An aspartate on a helix crowded with phenylalanines stood out in this site, a negative charge amid largely greasy surroundings. It belonged to a CARD domain-containing protein from the fish Sinocyclocheilus, possibly represented here by just one domain. The structures and binding effects that follow may be believable, but all were computed and none was measured.

The target had this sequence: MIFFLFVFPDCQMFLKKNFSLLVQNVKNIDPIIDDLVDLHPESAANVRAKSTDQEKMRKLLEQLLKVVLFTHQISSMLL

The starting design, a 70-residue minibinder, had this one: DEDDEEDIDSLIKVLKLLIKIAITAKKLVEVLLEIFNGDDDDDDDDHPKKIKKLIKKLEKLYKKFRKSVK

Modelled complex:
Amino acid sequence: MIFFLFVFPDCQMFLKKNFSLLVQNVKNIDPIIDDLVDLHPESAANVRAKSTDQEKMRKLLEQLLKVVLFTHQISSMLL
Amino acid sequence: DEDDEEDIDSLIKVLKLLIKIAITAKKLVEVLLEIFNGDDDDDDDDHPKKIKKLIKKLEKLYKKFRKSVK
């Protein structure tokens, strides 16, 4: 049960720490966007609308950070 | 250079695990909100069992995530 204290902060730290590296270097983003569709279809559409792989990855990481933060806050309130 | 390419592949694998964690956590929040809103009339009412399974899945995914980050 104590893993809730670490799972979402660890996810946030990974995203923030590797943000620039992922934006600069990931080229084949479509499989990642497909996984994002399962999580939040509107976010996946917004990511696909971007012109470049770098912009797509930036938008995707921004959306994931928001989702992780929101889920952490709701889980903490309800549990 | 080859090490750089492998580092990116590892980061992508960790990112995909993170997305699965988020999906599983979203499902858990949905079950908790059903309980909070009193919306369990039309189901088999085994919310503690669903919660236990989802927490167990989150724990397995988190362990994989931690191994991959290292």

The binder used two helices. The first laid a row of nonpolar side chains along the target, with Leu11, Leu15 and Leu18 toward one end and Leu32 and Phe36 toward the other. The second brought Tyr62, Phe65 and Arg66 up to that aspartate, the target's Asp10. Every replacement was made in the binder, and each mutant was built from, and compared with, the best design so far.

The first mutant combined p.Leu11Ile, p.Leu18Arg and p.Ile21Tyr, all in the first helix, and it underperformed in silico. Leu11 had rested on the target's Phe14, Asn18 and Leu21, Leu18 on its Cys11, Phe14, Leu15 and Leu64, and Ile21 on its Cys11. The mutant could not be placed reliably, so its contacts were unknown. A charge and a bulky ring may have suited that nonpolar patch poorly.

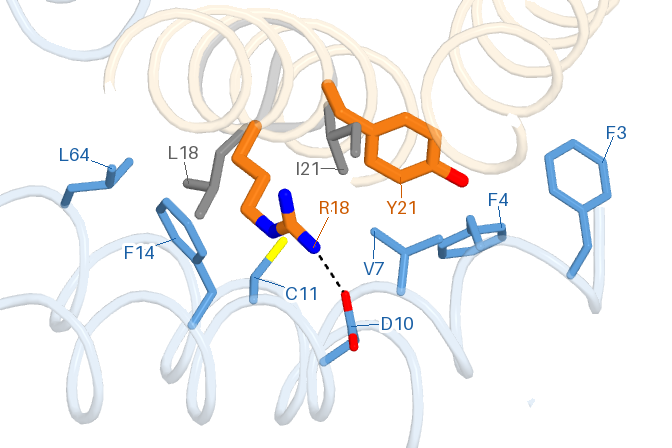
The replacements p.Leu18Arg and p.Ile21Tyr near target Val7, Cys11, Phe14 and Leu64, with old side chains gray, new ones orange and target residues blue. Each close-up shows one of several predicted models, with close polar atoms joined by dashes; a bond that most other predictions lack is treated as absent in the text.

With p.Lys16Arg, p.Ile55Gly and p.Tyr62His, the modelled interface improved. In the first helix, Lys16 had only grazed target Asp35, whereas arginine formed a salt bridge with it and lay against target Pro31 and Ile32. In the second, Gly55 gave up the contacts with target Met1 and Phe3, while His62 kept tyrosine's hydrogen bond to target Asp10. The new salt bridge was a plausible source of the gain, though it was not tested alone. All three replacements were carried forward.

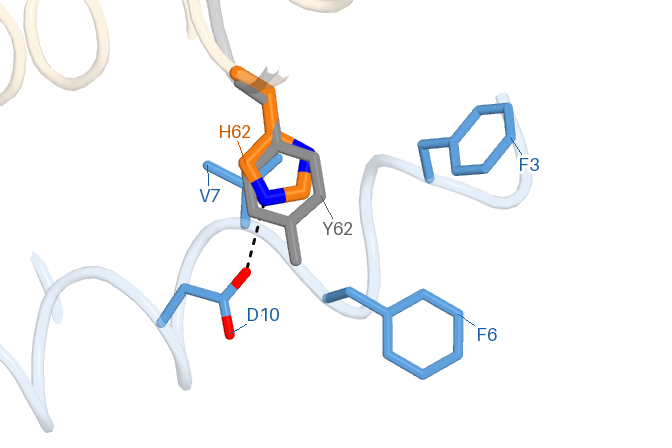
The replacement p.Tyr62His beside target Phe3, Phe6, Val7 and Asp10.

Predicted affinity decreased when p.Leu15Phe, p.Ile51Val and p.Arg66Ala were introduced together. Phe15 reached more of the target than leucine had, including its Leu22, Met57 and Leu64, but neighbouring Arg16 lost its salt bridge to target Asp35. Ala66 could not pair with target Asp10, and Val51 shed only a faint touch on target Met1. The wider nonpolar contact apparently did not make up for two lost charge pairs.

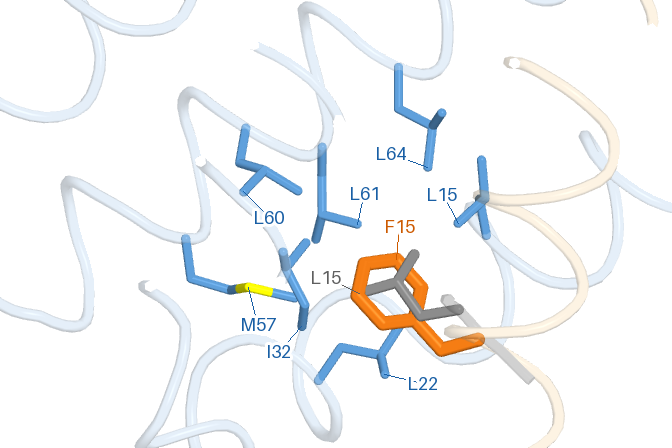
The replacement p.Leu15Phe among target Leu15, Leu22, Ile32, Met57, Leu61 and Leu64.

A mutant carrying p.Ile21Ala and p.Val29Glu scored below the best design so far. Alanine no longer reached target Cys11. Glutamate still met target Ile74, as valine had, but put a charge against hydrocarbon, and the binder's Leu32 came away from target Leu78. Either the lost bulk or the unpaired charge could have been responsible.

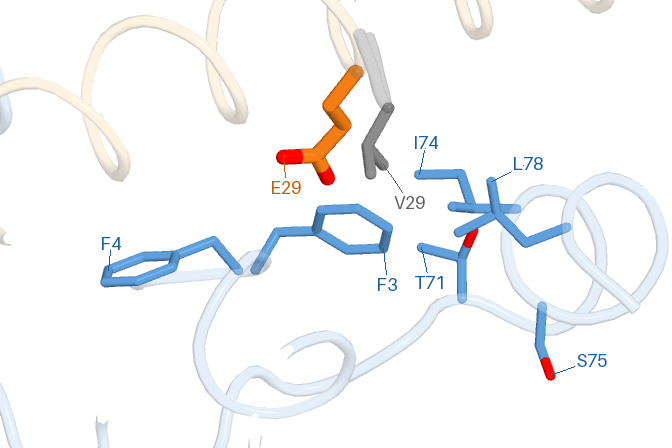
The replacement p.Val29Glu with target Phe4, Thr71, Ile74 and Leu78.

The pair p.Leu18Lys and p.Leu33Gln made the modelled interface deteriorate sharply. Lys18 formed a salt bridge with target Asp10, but it lost leucine's contact with target Leu15, and His62 stopped hydrogen bonding to the aspartate. Farther along the first helix, Gln33 kept target Ile74 and lost target Leu78. One new charge pair seemed poor compensation for making two nonpolar positions polar.

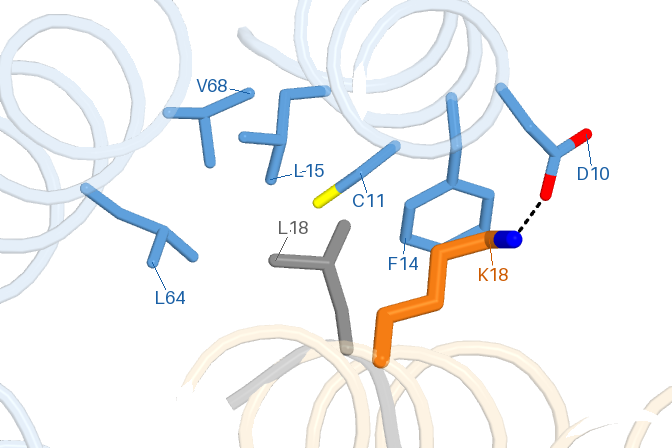
The replacement p.Leu18Lys near target Asp10, Cys11, Phe14 and Leu15.

On its own, p.Phe65Gly decreased predicted affinity. From the second helix, the ring had covered the target's Asp10, Cys11 and Phe14, and glycine made no lasting contact. Small gains elsewhere did not rescue it. This single replacement showed that Phe65 mattered in the model, probably for its packing, although glycine also tends to loosen helices.

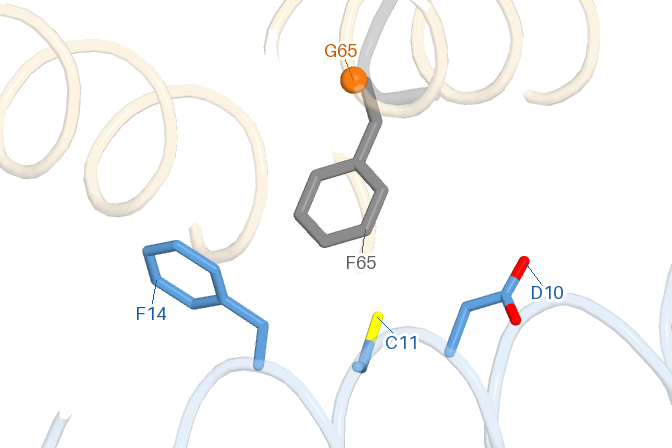
The replacement p.Phe65Gly opposite target Asp10, Cys11 and Phe14.

Next came p.Glu59Gln, which left predicted affinity essentially unchanged. Glutamate in the second helix had leaned on target Phe3, and glutamine merely brushed it. Neither the charge nor that contact seemed to count for much, and glutamate stayed.

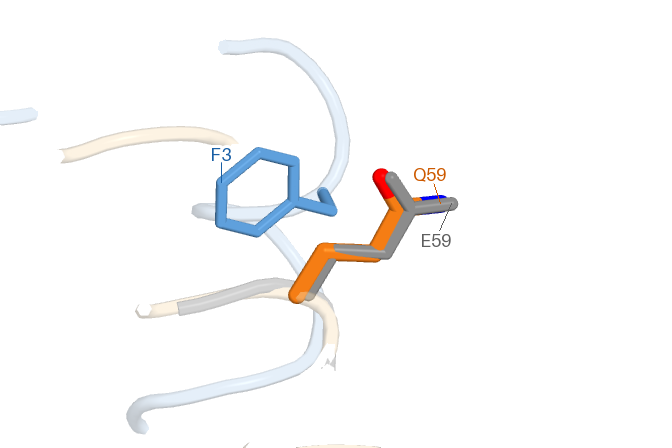
The replacement p.Glu59Gln next to target Phe3.

The combination of p.Ile19Gln, p.Leu28Glu and p.Glu59Pro underperformed badly in silico. Gln19 hydrogen bonded to the backbone of target Ile32 and kept target Leu64, but no longer packed against target Asp35, and Arg16 slipped off target Pro31 and Ile32. Glu28 abandoned leucine's contact with target Phe4. Pro59 still touched target Phe3, yet proline lacks the amide hydrogen that a helix relies on. Lost packing and a strained second helix could both have contributed.

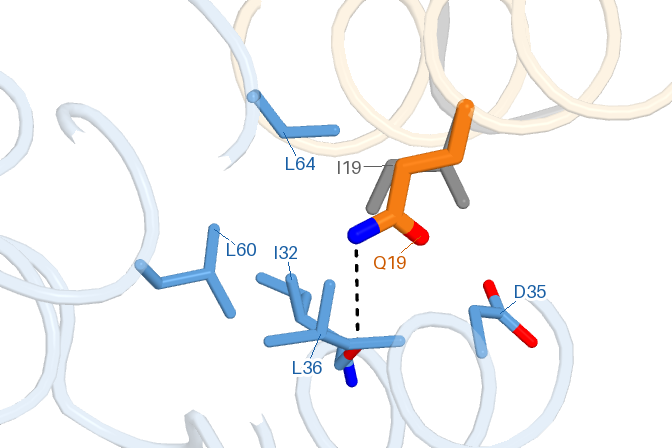
The replacement p.Ile19Gln among target Ile32, Asp35, Leu36 and Leu64.

After p.Phe36Ile, the design scored about level with the best design so far. Both side chains, at the end of the first helix, lay on target Leu78, which suggested that an aromatic ring was unnecessary there. The replacement was not kept.

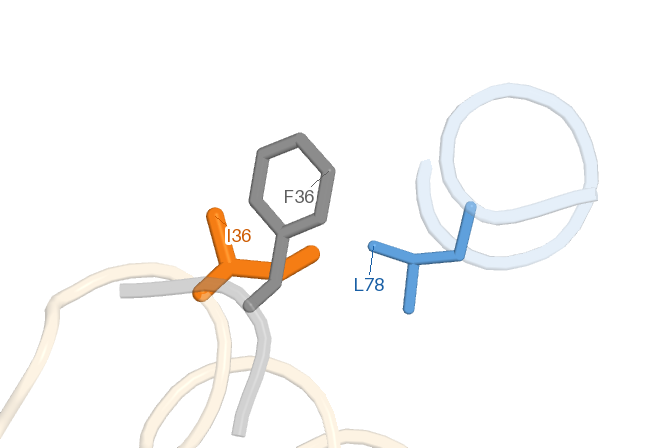
The replacement p.Phe36Ile beside target Leu78.

Predicted affinity increased with p.Ala22Leu. Alanine, midway along the first helix, had reached only target Leu39, while leucine kept that contact and added target Val67 and Val68. The longer side chain presumably filled a nonpolar space that a methyl group had left open. With nothing else altered, the credit belonged to this replacement, and it was retained.

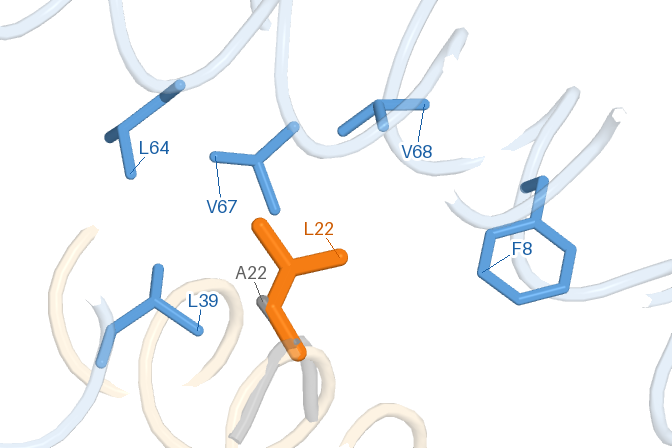
The replacement p.Ala22Leu among target Phe8, Leu39, Leu64, Val67 and Val68.

Pairing p.Arg16Ala with p.Ala25Tyr caused the modelled interface to deteriorate. Ala16 forfeited the salt bridge to target Asp35 and the packing beside it. Tyr25 kept alanine's contact with target Phe8, reached target Thr71 and hydrogen bonded to target Ser75. However, the binder's Leu32, Leu33 and Phe36 all lost target Leu78, as though the ring had propped that end of the helix away. The two costs could not be separated.

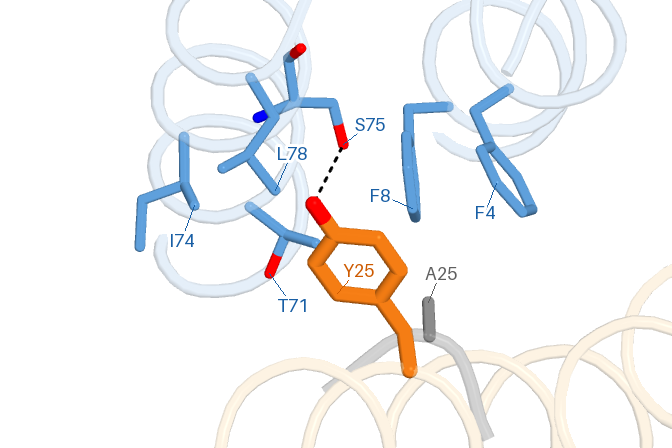
The replacement p.Ala25Tyr with target Phe8, Thr71, Ser75 and Leu78.

The mutant with p.Asp1Ser outperformed the best design so far in silico and took its place. Neither residue, at the binder's amino-terminal tip, had any persistent contact with the target, so the contacts offered no explanation.

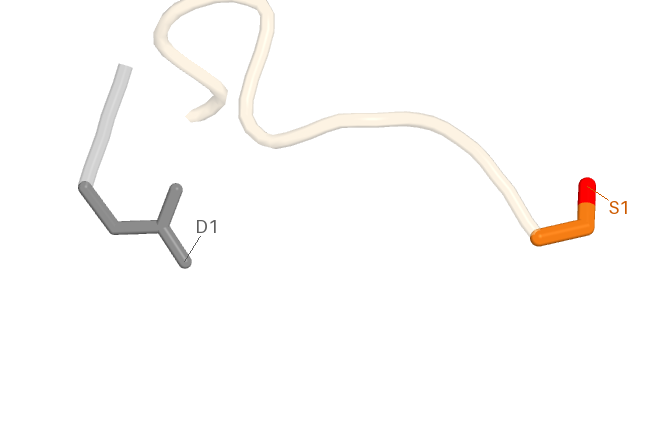
The replacement p.Asp1Ser, with the old binder laid onto the new pose and no target residue near enough to draw.

Together, p.Val29Ile, p.Glu59Lys and p.Arg66Met left the modelled interface about as good as before, and none was adopted. Ile29 met target Thr71 in place of Ile74, and Lys59 settled on target Phe3. Met66 packed against target Asp10 without arginine's salt bridge. That bridge therefore looked dispensable, unless the other replacements had offset its loss.

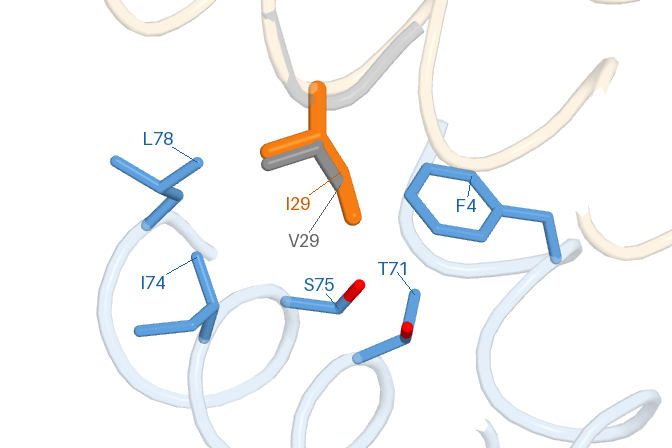
The replacement p.Val29Ile near target Thr71, Ile74 and Leu78.

Two tyrosines, from p.Leu18Tyr and p.Leu22Tyr, decreased predicted affinity steeply. Tyr18 picked up target Val7 and Leu64 but lost target Phe14, while Tyr22 gained target Leu64 and lost target Leu39 and Val68. The whole binder shifted, and its Ala25 parted from target Phe8. The rings were probably too large, as a pair, for spaces that had accommodated leucine.

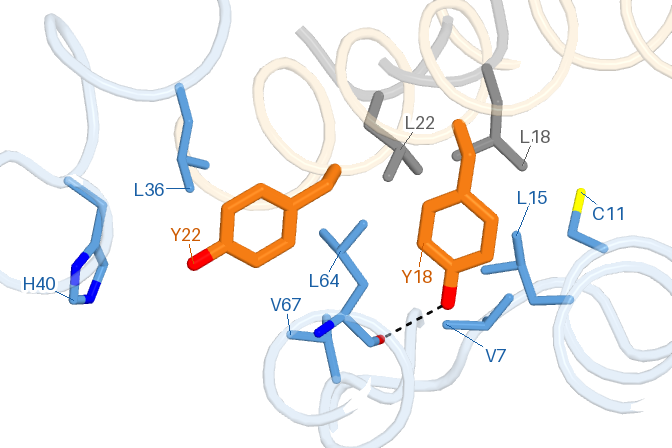
The replacements p.Leu18Tyr and p.Leu22Tyr among target Val7, Cys11, Leu15, Leu36, Leu64 and Val67.

Two arginines, from p.Asp7Arg and p.Leu28Arg, produced a mutant that scored above the best design so far, and both were kept. Asp7 had been out of contact, and Arg7 only skimmed target Leu21. Arg28 lay on target Phe4 as leucine had, something its long stem and flat charged tip allow and glutamate had not done. The binder's Ile21 and Phe65 also picked up target Cys11. These modest changes did not reveal which arginine had helped.

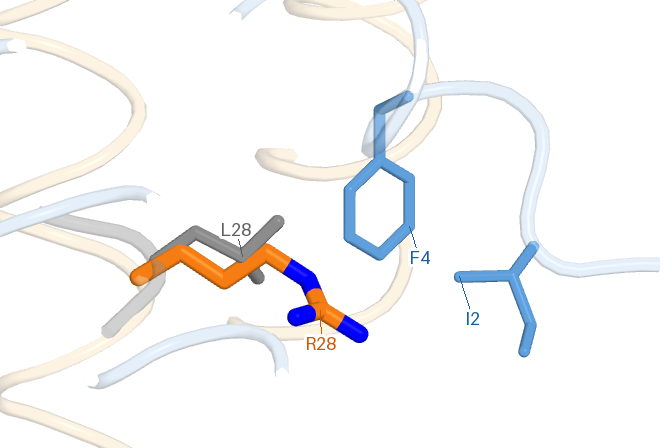
The replacement p.Leu28Arg beside target Ile2 and Phe4.

Tried alone, p.Glu59Lys neither increased nor decreased predicted affinity appreciably. Lysine lost glutamate's contact with target Phe3, and even reversing the charge hardly registered, so glutamate remained.

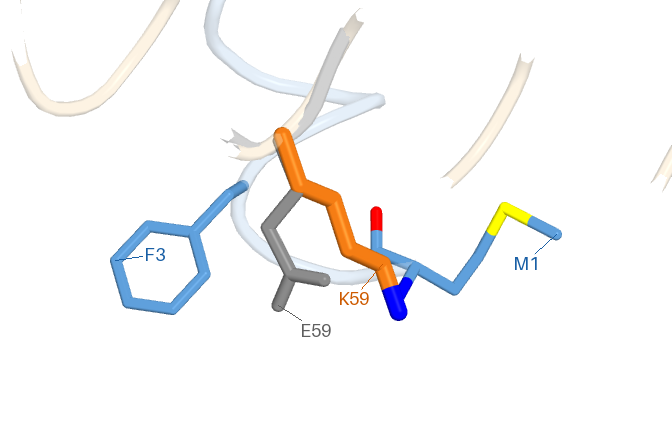
The replacement p.Glu59Lys near target Met1 and Phe3.

A mutant with p.Asp3Ile and p.Val29Ile performed on a par with the best design so far in silico and was set aside. Position 3 stayed clear of the target. Ile29 added target Leu78 to valine's contact with target Ile74, without evident benefit.

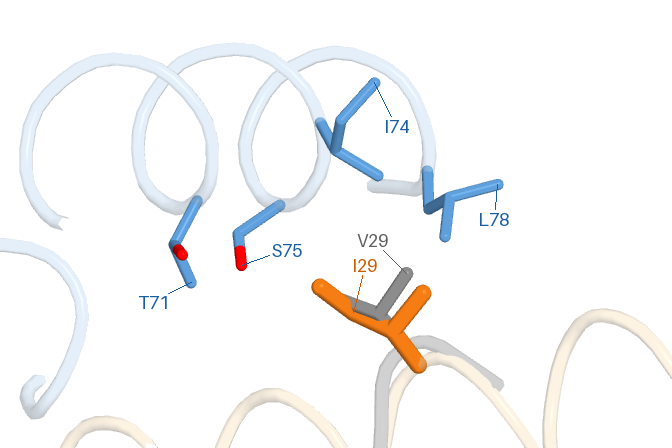
The replacement p.Val29Ile with target Thr71, Ile74, Ser75 and Leu78.

Combining p.Asp44Ala with p.Glu59Lys left the modelled interface neither better nor worse, and neither replacement was kept. Position 44, in the loop between the helices, engaged the target in neither form. This time lysine lay on target Phe3 just as glutamate had.

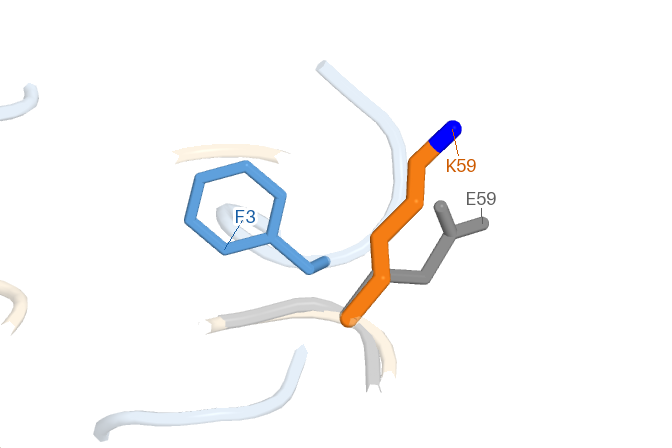
The replacement p.Glu59Lys against target Phe3.

The best design overall thus carried p.Asp1Ser, p.Asp7Arg, p.Lys16Arg, p.Ala22Leu, p.Leu28Arg, p.Ile55Gly and p.Tyr62His. It scored far above the starting design, and its interface was predicted with confidence.

Its sequence was: SEDDEERIDSLIKVLRLLIKILITAKKRVEVLLEIFNGDDDDDDDDHPKKIKKLGKKLEKLHKKFRKSVK

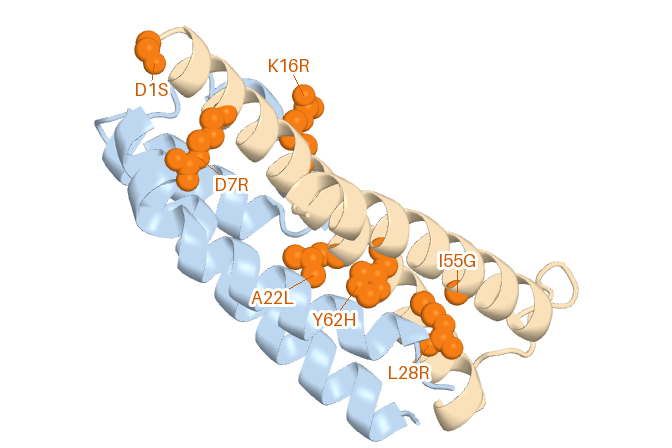
The whole final complex, with the target pale blue, the binder pale orange and side chains that differ from the start as orange spheres.

What the predictions favored against this target was an unbroken strip of medium-sized nonpolar side chains on the binder's first helix. Leu11, Leu15, Leu18 and Ile19 between them covered the target's Cys11, Phe14, Leu21, Ile32 and Leu64, while Val29, Leu32 and Leu33 covered its Ile74 and Leu78. The clearest evidence supported leucine at 22, facing target Leu39, Val67 and Val68, and phenylalanine at 65, over target Cys11 and Phe14.

Polar groups were favored where they flanked that strip, with Arg16 paired to target Asp35 and His62 hydrogen bonded to target Asp10, though neither was tested alone. Position 28 accepted arginine against target Phe4, position 36 accepted isoleucine, and position 59 took glutamate, glutamine or lysine alike.

The predictions disfavored stripping away Phe65. They also went against mutants with charged or polar residues at 18, 19, 29 or 33, new rings at 15, 18, 21, 22 or 25, or proline in the second helix, although all of those came in combinations. Several such mutants had gained a hydrogen bond or salt bridge and still scored lower, so a new polar contact seemed a poor trade for disturbed packing.